# A nanobody against the C-terminal surface of ribosomal protein uL14

The nanobody in this study covered a patch at the C-terminal end of its target, large ribosomal subunit protein uL14. That surface consisted of a tail ending in three isoleucines, a helical stretch beside it, and a neighboring region rich in charged side chains.

Target sequence: MKAINAKVTRALVQGSTLATCDNSGAKLIKIISIKKLKTTKKRMPAAGIGDLFLASVKKGKPEMRKQVVFAVLVRQRKEYRRPDGTRVKFEDNAAVILKDDKGNPKGTLLKGPVAKEAAARWPGVSKIASIII

Starting nanobody: QVQLQESGGGLVQPGGSLRLSCIASGRTSILLNMGWFRQVPGKERTFVSGIALSSDATYYVNSVKGRFTISRDRAKNTVYLQMNSLKPEDTAVYYCAAAERYSFRYYWGQGTQVTVSS

Predicted complex (target, then binder):
């Protein structure tokens, strides 16, 4: 049985800040809105591994600062369980900056591991990942 | 199909060292990375360290940085975990793991016991 359909706990809300792990030029970003999140009433939208979101660039190259970018979460501190009984958590929250909402990365290199759930959902991210956990 | 076989576990005193080995066999060309997980009885299996097979880039969780070193021998399809300055909290079953490039399937070894106690 394939075990790529983990139920990811979503813990990063609008206003959360997190680092990037790519060479896009953005270093620190702040979540503005989270894409394709279907929620019931009274539930605050939150991002988890594999979610696409809009963010503002708070630190980075001058041409990147203040810009609104698409990003995908590839690591999160909040643990989640995989169907095979493995629990996964990362030492940080990290995102990859995209050119568009279709998953095309702006950068060419990733630092550190990428959760397999994010790599499975976004082929462009998978292509530049070197360690998938 | 890929098969993983660990060796090198054992009993060691605090402050001691062990070197774990993991030999990969079968269709190893489909692998992206190899690494190590560990599991304490009654708890979930958690990641320890990994190495990218294309670049030898390494990653460590904070609890083992500076004490553990992951490396590999390309000719023998073997990954090593040199564990120095061992502590009782390092006691666990250590599993070798490997990730497939495009399906993201994980392959697991059978595990090797590491026990750190006086």
């Amino acid at each position: 049985m394939k075990a790529i359909n983990a139920k990811v706990t979503r813990a990063l809300v609008q206003g959360s800040t997190l680092a990037t792990c790519d060479n896009s030029g953005a270093k620190l970003i702040k979540i503005i809105s989270i894409k394709k999140l279907k929620t019931t009433k009274k539930r605050m939208p939150a991002a988890g591994i594999g979610d696409l979101f809009l963010a503002s660039v708070k630190k980075g190259k001058p041409e990147m600062r203040k810009q609104v970018v698409f990003a995908v979460l590839v690591r999160q501190r909040k643990e989640y369980r995989r169907p095979d009984g493995t629990r996964v958590k990362f030492e940080d929250n990290a995102a990859v900056i995209l050119k568009d909402d279709k998953g095309n990365p702006k950068g060419t290199l990733l630092k550190g591991p990428v959760a397999k759930e994010a790599a499975a959902r976004w082929p462009g991210v998978s292509k530049i990942a070197s360690i998938i956990i | 199909q890929v098969q993983l076989q660990e060796s090198g576990g054992g009993l060691v005193q605090p402050g001691g060292s062990l070197r774990l080995s993991c030999i990969a066999s079968g269709r190893t060309s489909i692998l992206l990375n190899m690494g190590w997980f560990r599991q304490v009885p009654g708890k979930e299996r958690t990641f320890v360290s990994g190495i990218a097979l294309s670049s030898d880039a390494t990653y460590y969780v904070n609890s083992v940085k500076g004490r553990f070193t992951i490396s590999r021998d390309r000719a023998k399809n073997t990954v090593y975990l040199q564990m120095n300055s061992l502590k009782p909290e390092d006691t666990a079953v250590y599993y070798c793991a490997a990730a497939e490039r495009y399906s993201f399937r994980y392959y697991w070894g059978q595990g090797t016991q590491v026990t750190v106690s006086s």

Residues are numbered sequentially along each chain, not by an antibody scheme. All structures and outcomes here were computed, and none was measured in an assay. Each variant was built on the best design so far and compared with it.

## CDR3 at the target's tail and helix

The first variant, Y106R in CDR3, had a much lower predicted affinity than the starting design. The binder's Tyr106 had packed against the target's Ile133 and hydrogen bonded to the backbone of Ile132. Arginine kept both interactions and added a hydrogen bond to the Ile133 backbone, while the binder's Phe47 and Ser63 picked up contacts with the target's Pro113 and Glu91. However, the new positive charge sat close to the target's Arg82. Repulsion, perhaps together with the loss of the aromatic ring, may have outweighed those gains.

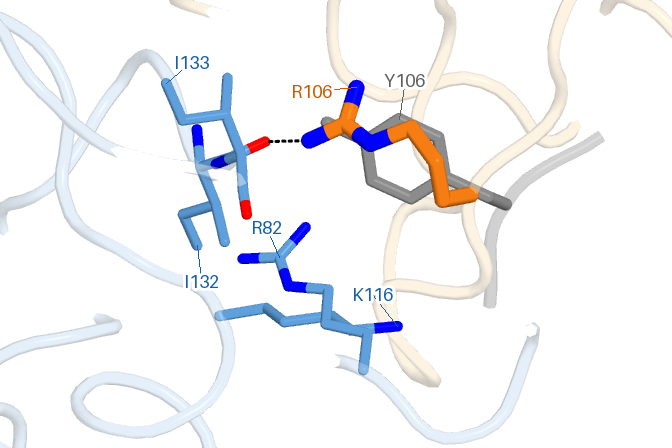
Y106R near the target's Arg82, Ile132 and Ile133, with the old side chain in gray, the new one in orange and target residues in blue. Here and below, any dashes link polar atoms that lie close in one sampled model; a bond that most other predictions lack is treated as absent in the text.

F104L, also in CDR3, was favored by the calculation and became the best design so far. Phenylalanine had rested on the target's Ala119, Ala120, Ser126 and Ile132, whereas leucine touched only the two alanines. Meanwhile the binder's framework residue Glu44 formed a salt bridge with the target's Arg87 and no longer sat near the like-charged Glu79. A smaller side chain against the helix may have let the whole nanobody settle more comfortably.

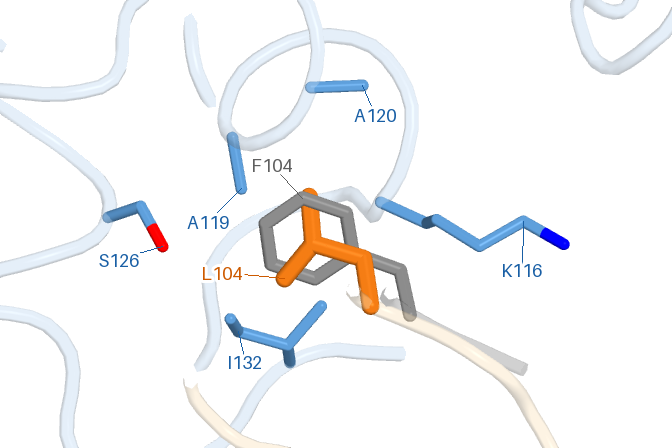
F104L beside the target's Ala119, Ala120, Ser126 and Ile132.

## CDR1 and CDR3 near the target's Ile132

With N33Q in CDR1, predicted affinity was lower. Asparagine had packed on the target's Ile131 and hydrogen bonded to the backbone of Ile132. Glutamine, one carbon longer, kept the bond but packed on Ile132 instead, and the binder's neighboring Leu32 lost its hold on the target's Ser130 and Ile131. New contacts elsewhere, with the target's Asp84 and Lys116, did not compensate. The extra length probably disturbed the fit of CDR1 along the tail.

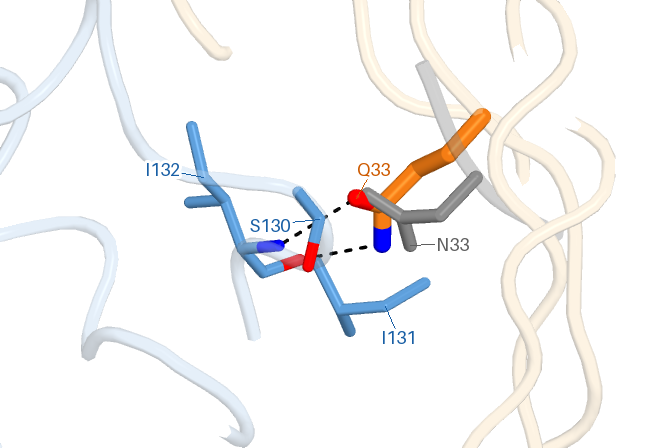
N33Q alongside the target's Ser130, Ile131 and Ile132.

L104V and R105Y, made together in CDR3, gave a design expected to be a stronger binder, and both were carried forward. Valine gave up leucine's packing on the target's Ala119 and Ala120, while its backbone formed a hydrogen bond to the target's Lys116. Neither arginine nor tyrosine at binder position 105 touched the target consistently. Elsewhere, the binder's Arg101 gained packing on the target's Ser126, and its Leu32 lost contact with Ile131. A smaller residue at 104 and less positive charge near a basic target were both plausible explanations, but the pair could not be separated.

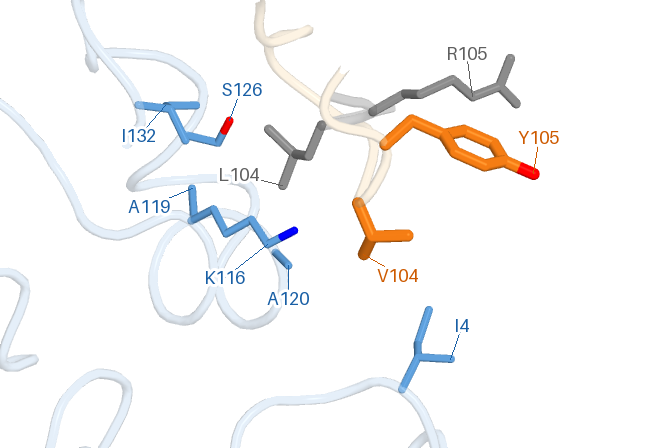
L104V and R105Y with the target's Lys116, Ala119, Ala120, Ser126 and Ile132.

## The loops around target residues 126 to 132

The calculation strongly disfavored L32V in CDR1 combined with A52Y in CDR2. The binder's Leu32 had lain against the target's Ser130 and Ile132, and its Ala52 against Ser130 and Ile131. The variant could not be placed reliably on the target, so there were no new contacts to read. Shortening the leucine might have left a gap, or tyrosine might have crowded a space suited to alanine.

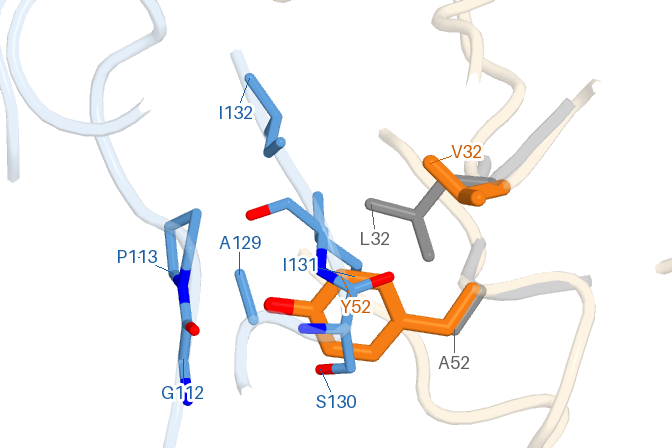
L32V and A52Y near the target's Ser130, Ile131 and Ile132, with the variant laid onto the earlier design's pose.

T58H in CDR2, paired with R101E in CDR3, was expected to be a far weaker binder. The binder's Thr58 had only grazed the target's Ile131. Its Arg101 had packed on the target's Ser126 and Lys127 and hydrogen bonded to their backbones and that of Ala129. No convincing binding mode emerged for the variant. Glutamate cannot donate hydrogen bonds to backbone carbonyls and might be repelled by them, although the histidine could also have been responsible.

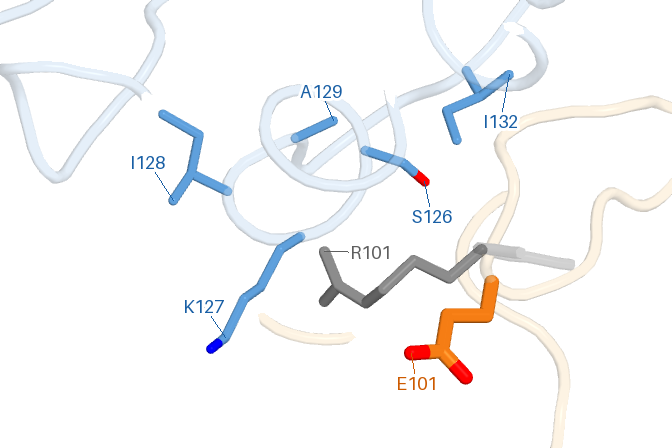
R101E near the target's Ser126, Lys127 and Ala129, with the variant laid onto the earlier design's pose.

Predicted affinity was higher with A99V, at the base of CDR3, and this variant took over as the best design so far. Alanine had hardly reached the target's Ile132, but valine packed against it. The binder's Val104 traded its backbone hydrogen bond to the target's Lys116 for packing on Ala119 and Ile132, and its Tyr106 came to rest against Lys116. Two extra methyl groups probably filled a small hydrophobic gap and helped gather the loop around the isoleucine.

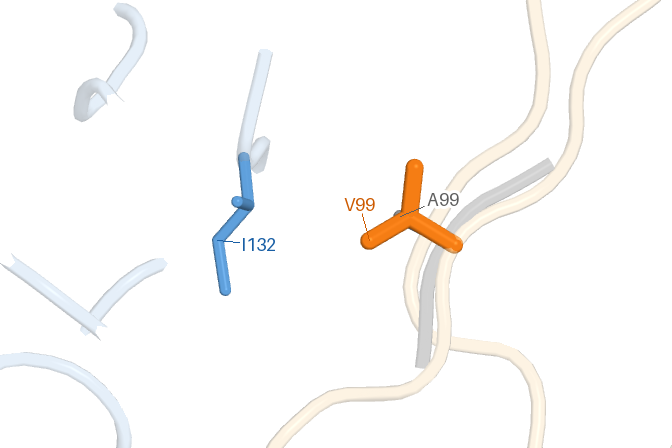
A99V next to the target's Ile132.

A52P left predicted affinity essentially unchanged and was not kept. Proline packed on the target's Ser130 and Ile131 just as alanine had. This CDR2 site apparently had room for a second compact, nonpolar residue, with no benefit from the stiffer backbone.

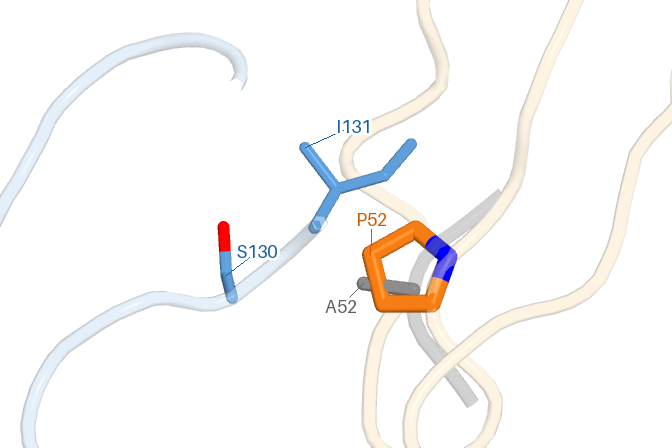
A52P against the target's Ser130 and Ile131.

The calculation also saw little difference with R101K, so arginine stayed. Lysine made no lasting contact with the target, giving up all of arginine's interactions with Ser126, Lys127 and Ala129, and the binder's Val104 slipped off the target's Ala119. The contacts did not explain why so much could be lost at so little cost. Arginine's hydrogen bonds may have been worth less than they appeared, with a long, flexible, positive side chain being enough.

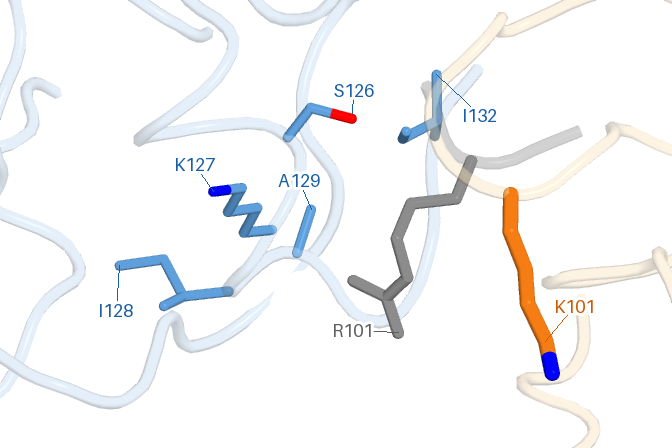
R101K near the target's Ser126, Lys127 and Ala129.

## The center of the interface and its rim

L32T alone made predicted affinity much lower. In the best design so far, the binder's Leu32 spanned the target's Ser130, Ile131 and Ile132, but with threonine no dependable complex was predicted. Threonine is shorter and more polar, and probably could not cover this largely nonpolar stretch. Lost reach would also fit the earlier variant containing L32V.

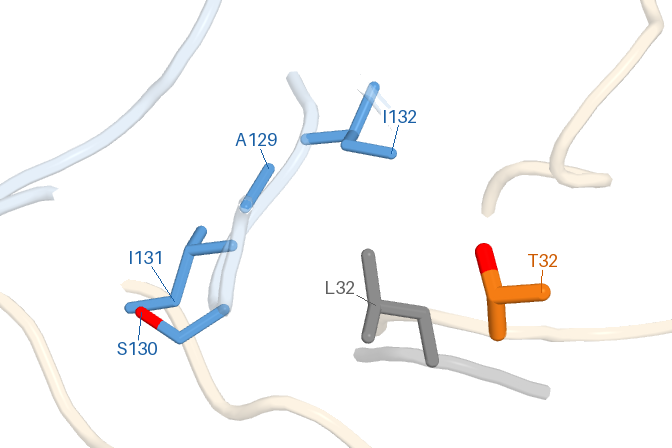
L32T beside the target's Ser130, Ile131 and Ile132.

The combination of N33F and R101Y was heavily disfavored by the calculation. The nanobody moved to a different pose. Its Phe33 packed on the target's Leu54 and Phe70, where asparagine had engaged Ile131 and Ile132, and its Tyr101 lay against the target's Asp100, where arginine had engaged Ser126, Lys127 and Ala129. Either ring might have been too bulky for the original arrangement, and the new contacts were evidently a poor substitute.

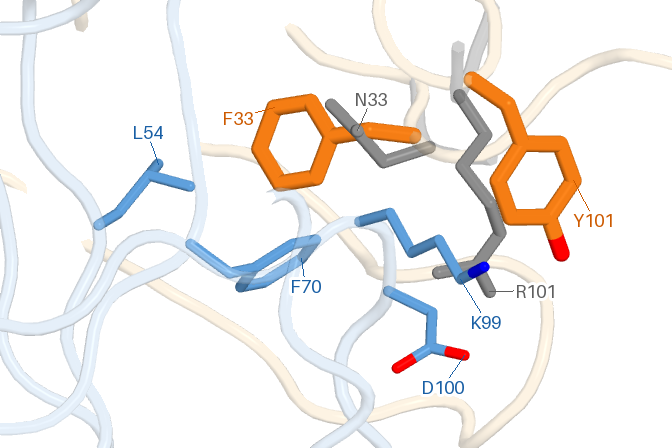
N33F and R101Y with the target's Leu54, Phe70 and Asp100, with the old binder laid onto the new pose.

R101W on its own was expected to be a weaker binder. Tryptophan merely brushed the target's Ser126, with none of arginine's hydrogen bonds, and the binder's Tyr102 lost its packing on the target's Lys127. Since lysine had shed arginine's contacts without a penalty, the likelier causes were the rigid bulk, the missing charge or the disturbance to Tyr102.

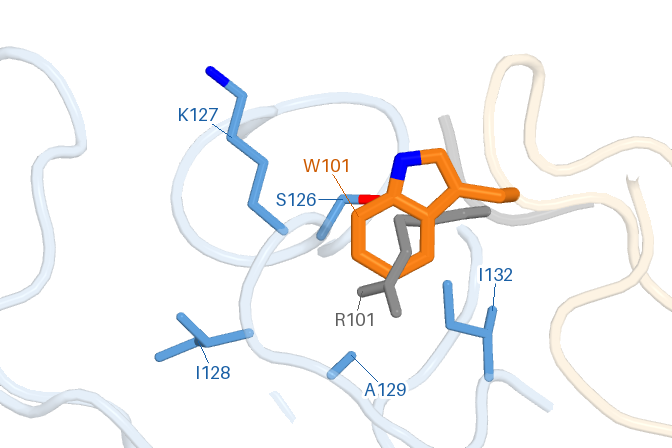
R101W near the target's Ser126, Lys127 and Ala129.

For N33V together with Y102H, predicted affinity was far lower. The binder's Asn33 had held the target's Ile131 and the Ile132 backbone, while its Tyr102 had leaned on the target's Lys127. The variant had no well-defined position on the target. Valine lacks asparagine's hydrogen-bonding amide, and histidine offers a smaller, more polar ring than tyrosine, so either change could have mattered.

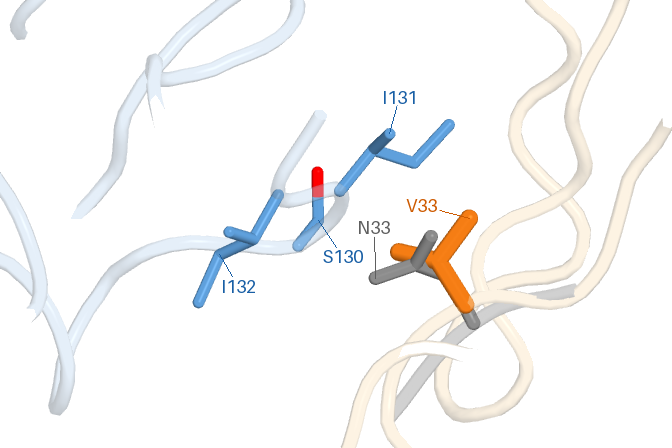
N33V near the target's Ser130, Ile131 and Ile132, with the variant laid onto the earlier design's pose.

Y59R in CDR2 with Y102M in CDR3 was likewise expected to bind much more weakly. The two tyrosines had packed on the target's Pro113 and Lys127, respectively, and without them the placement of the nanobody became uncertain. Aromatic rings stack well on prolines and on the carbon chain of lysine, so both losses could have hurt, as could the added positive charge.

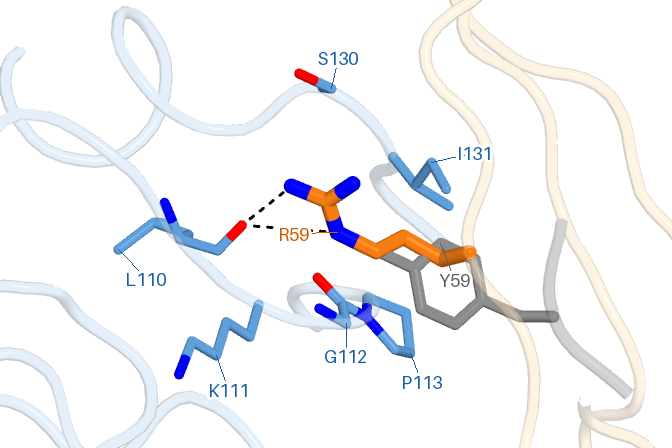
Y59R near the target's Lys111, Pro113 and Ile131, with the variant laid onto the earlier design's pose.

Y106W was disfavored by the calculation. Tryptophan kept tyrosine's packing on the target's Lys116 and Ile133 and added Ile132, but the binder's Arg101 lost its hydrogen bonds and packing with the target's Ser126. The larger ring may have nudged CDR3 out of place, although the lysine result at 101 suggested that those lost contacts were not the whole explanation.

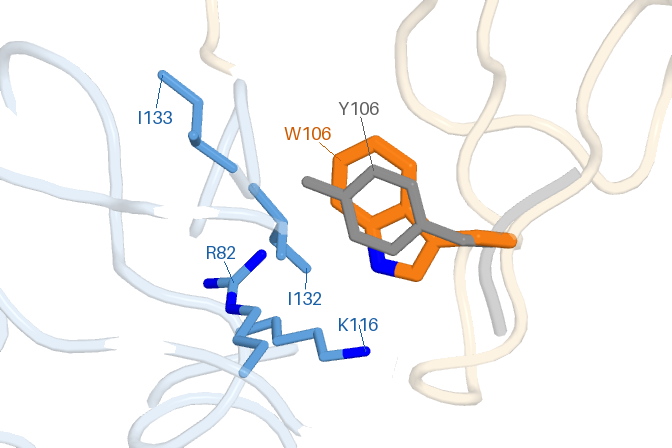
Y106W among the target's Arg82, Lys116, Ile132 and Ile133.

## The complex as a whole

The best design overall differed from the start by A99V, F104V and R105Y. Its predicted affinity was much higher, and its interface was modelled with confidence.

Final nanobody: QVQLQESGGGLVQPGGSLRLSCIASGRTSILLNMGWFRQVPGKERTFVSGIALSSDATYYVNSVKGRFTISRDRAKNTVYLQMNSLKPEDTAVYYCAAVERYSVYYYWGQGTQVTVSS

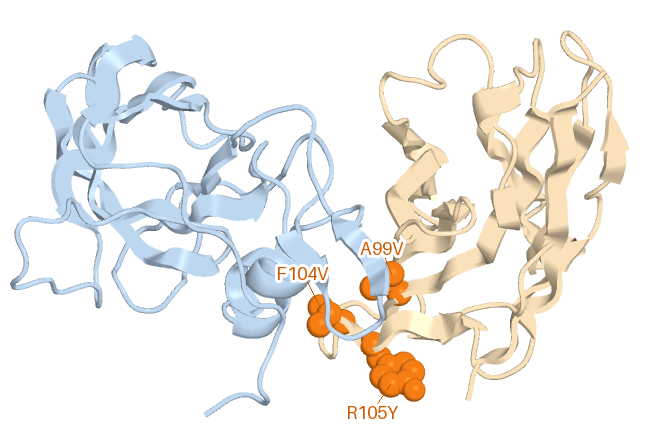
The whole final complex, with the target in pale blue, the binder in pale orange and the side chains that differ from the start as orange spheres.

## What this target wants from a binder

The predictions favored a close, largely nonpolar fit around the target's Ser130 to Ile133. On the binder, that meant leucine at 32, the short amide of asparagine at 33 to reach the Ile132 backbone, and valine at 99. Position 104 suited a modest aliphatic side chain against the target's Lys116, Ala119, Ala120 and Ile132, and tyrosine was preferred at 106, on Lys116 and Ile133. Position 52 accepted alanine or proline, and 101 accepted arginine or lysine.

The favored design also retained Tyr59 and Tyr102, which were only changed in pairs, and carried Tyr105, whose own contribution was unresolved. Its framework contacts were never tested directly. They included salt bridges from the binder's Glu44 to the target's Arg81 and Arg87, and from the binder's Arg45 to the target's Asp84.

The predictions argued against positive charge at binder position 106 near the target's Arg82, a short polar residue at 32, a longer side chain at 33, and tryptophan at 101 or 106. Extra contacts alone were a poor guide, since the calculation seemed to reward side chains that fitted their site without displacing their neighbors.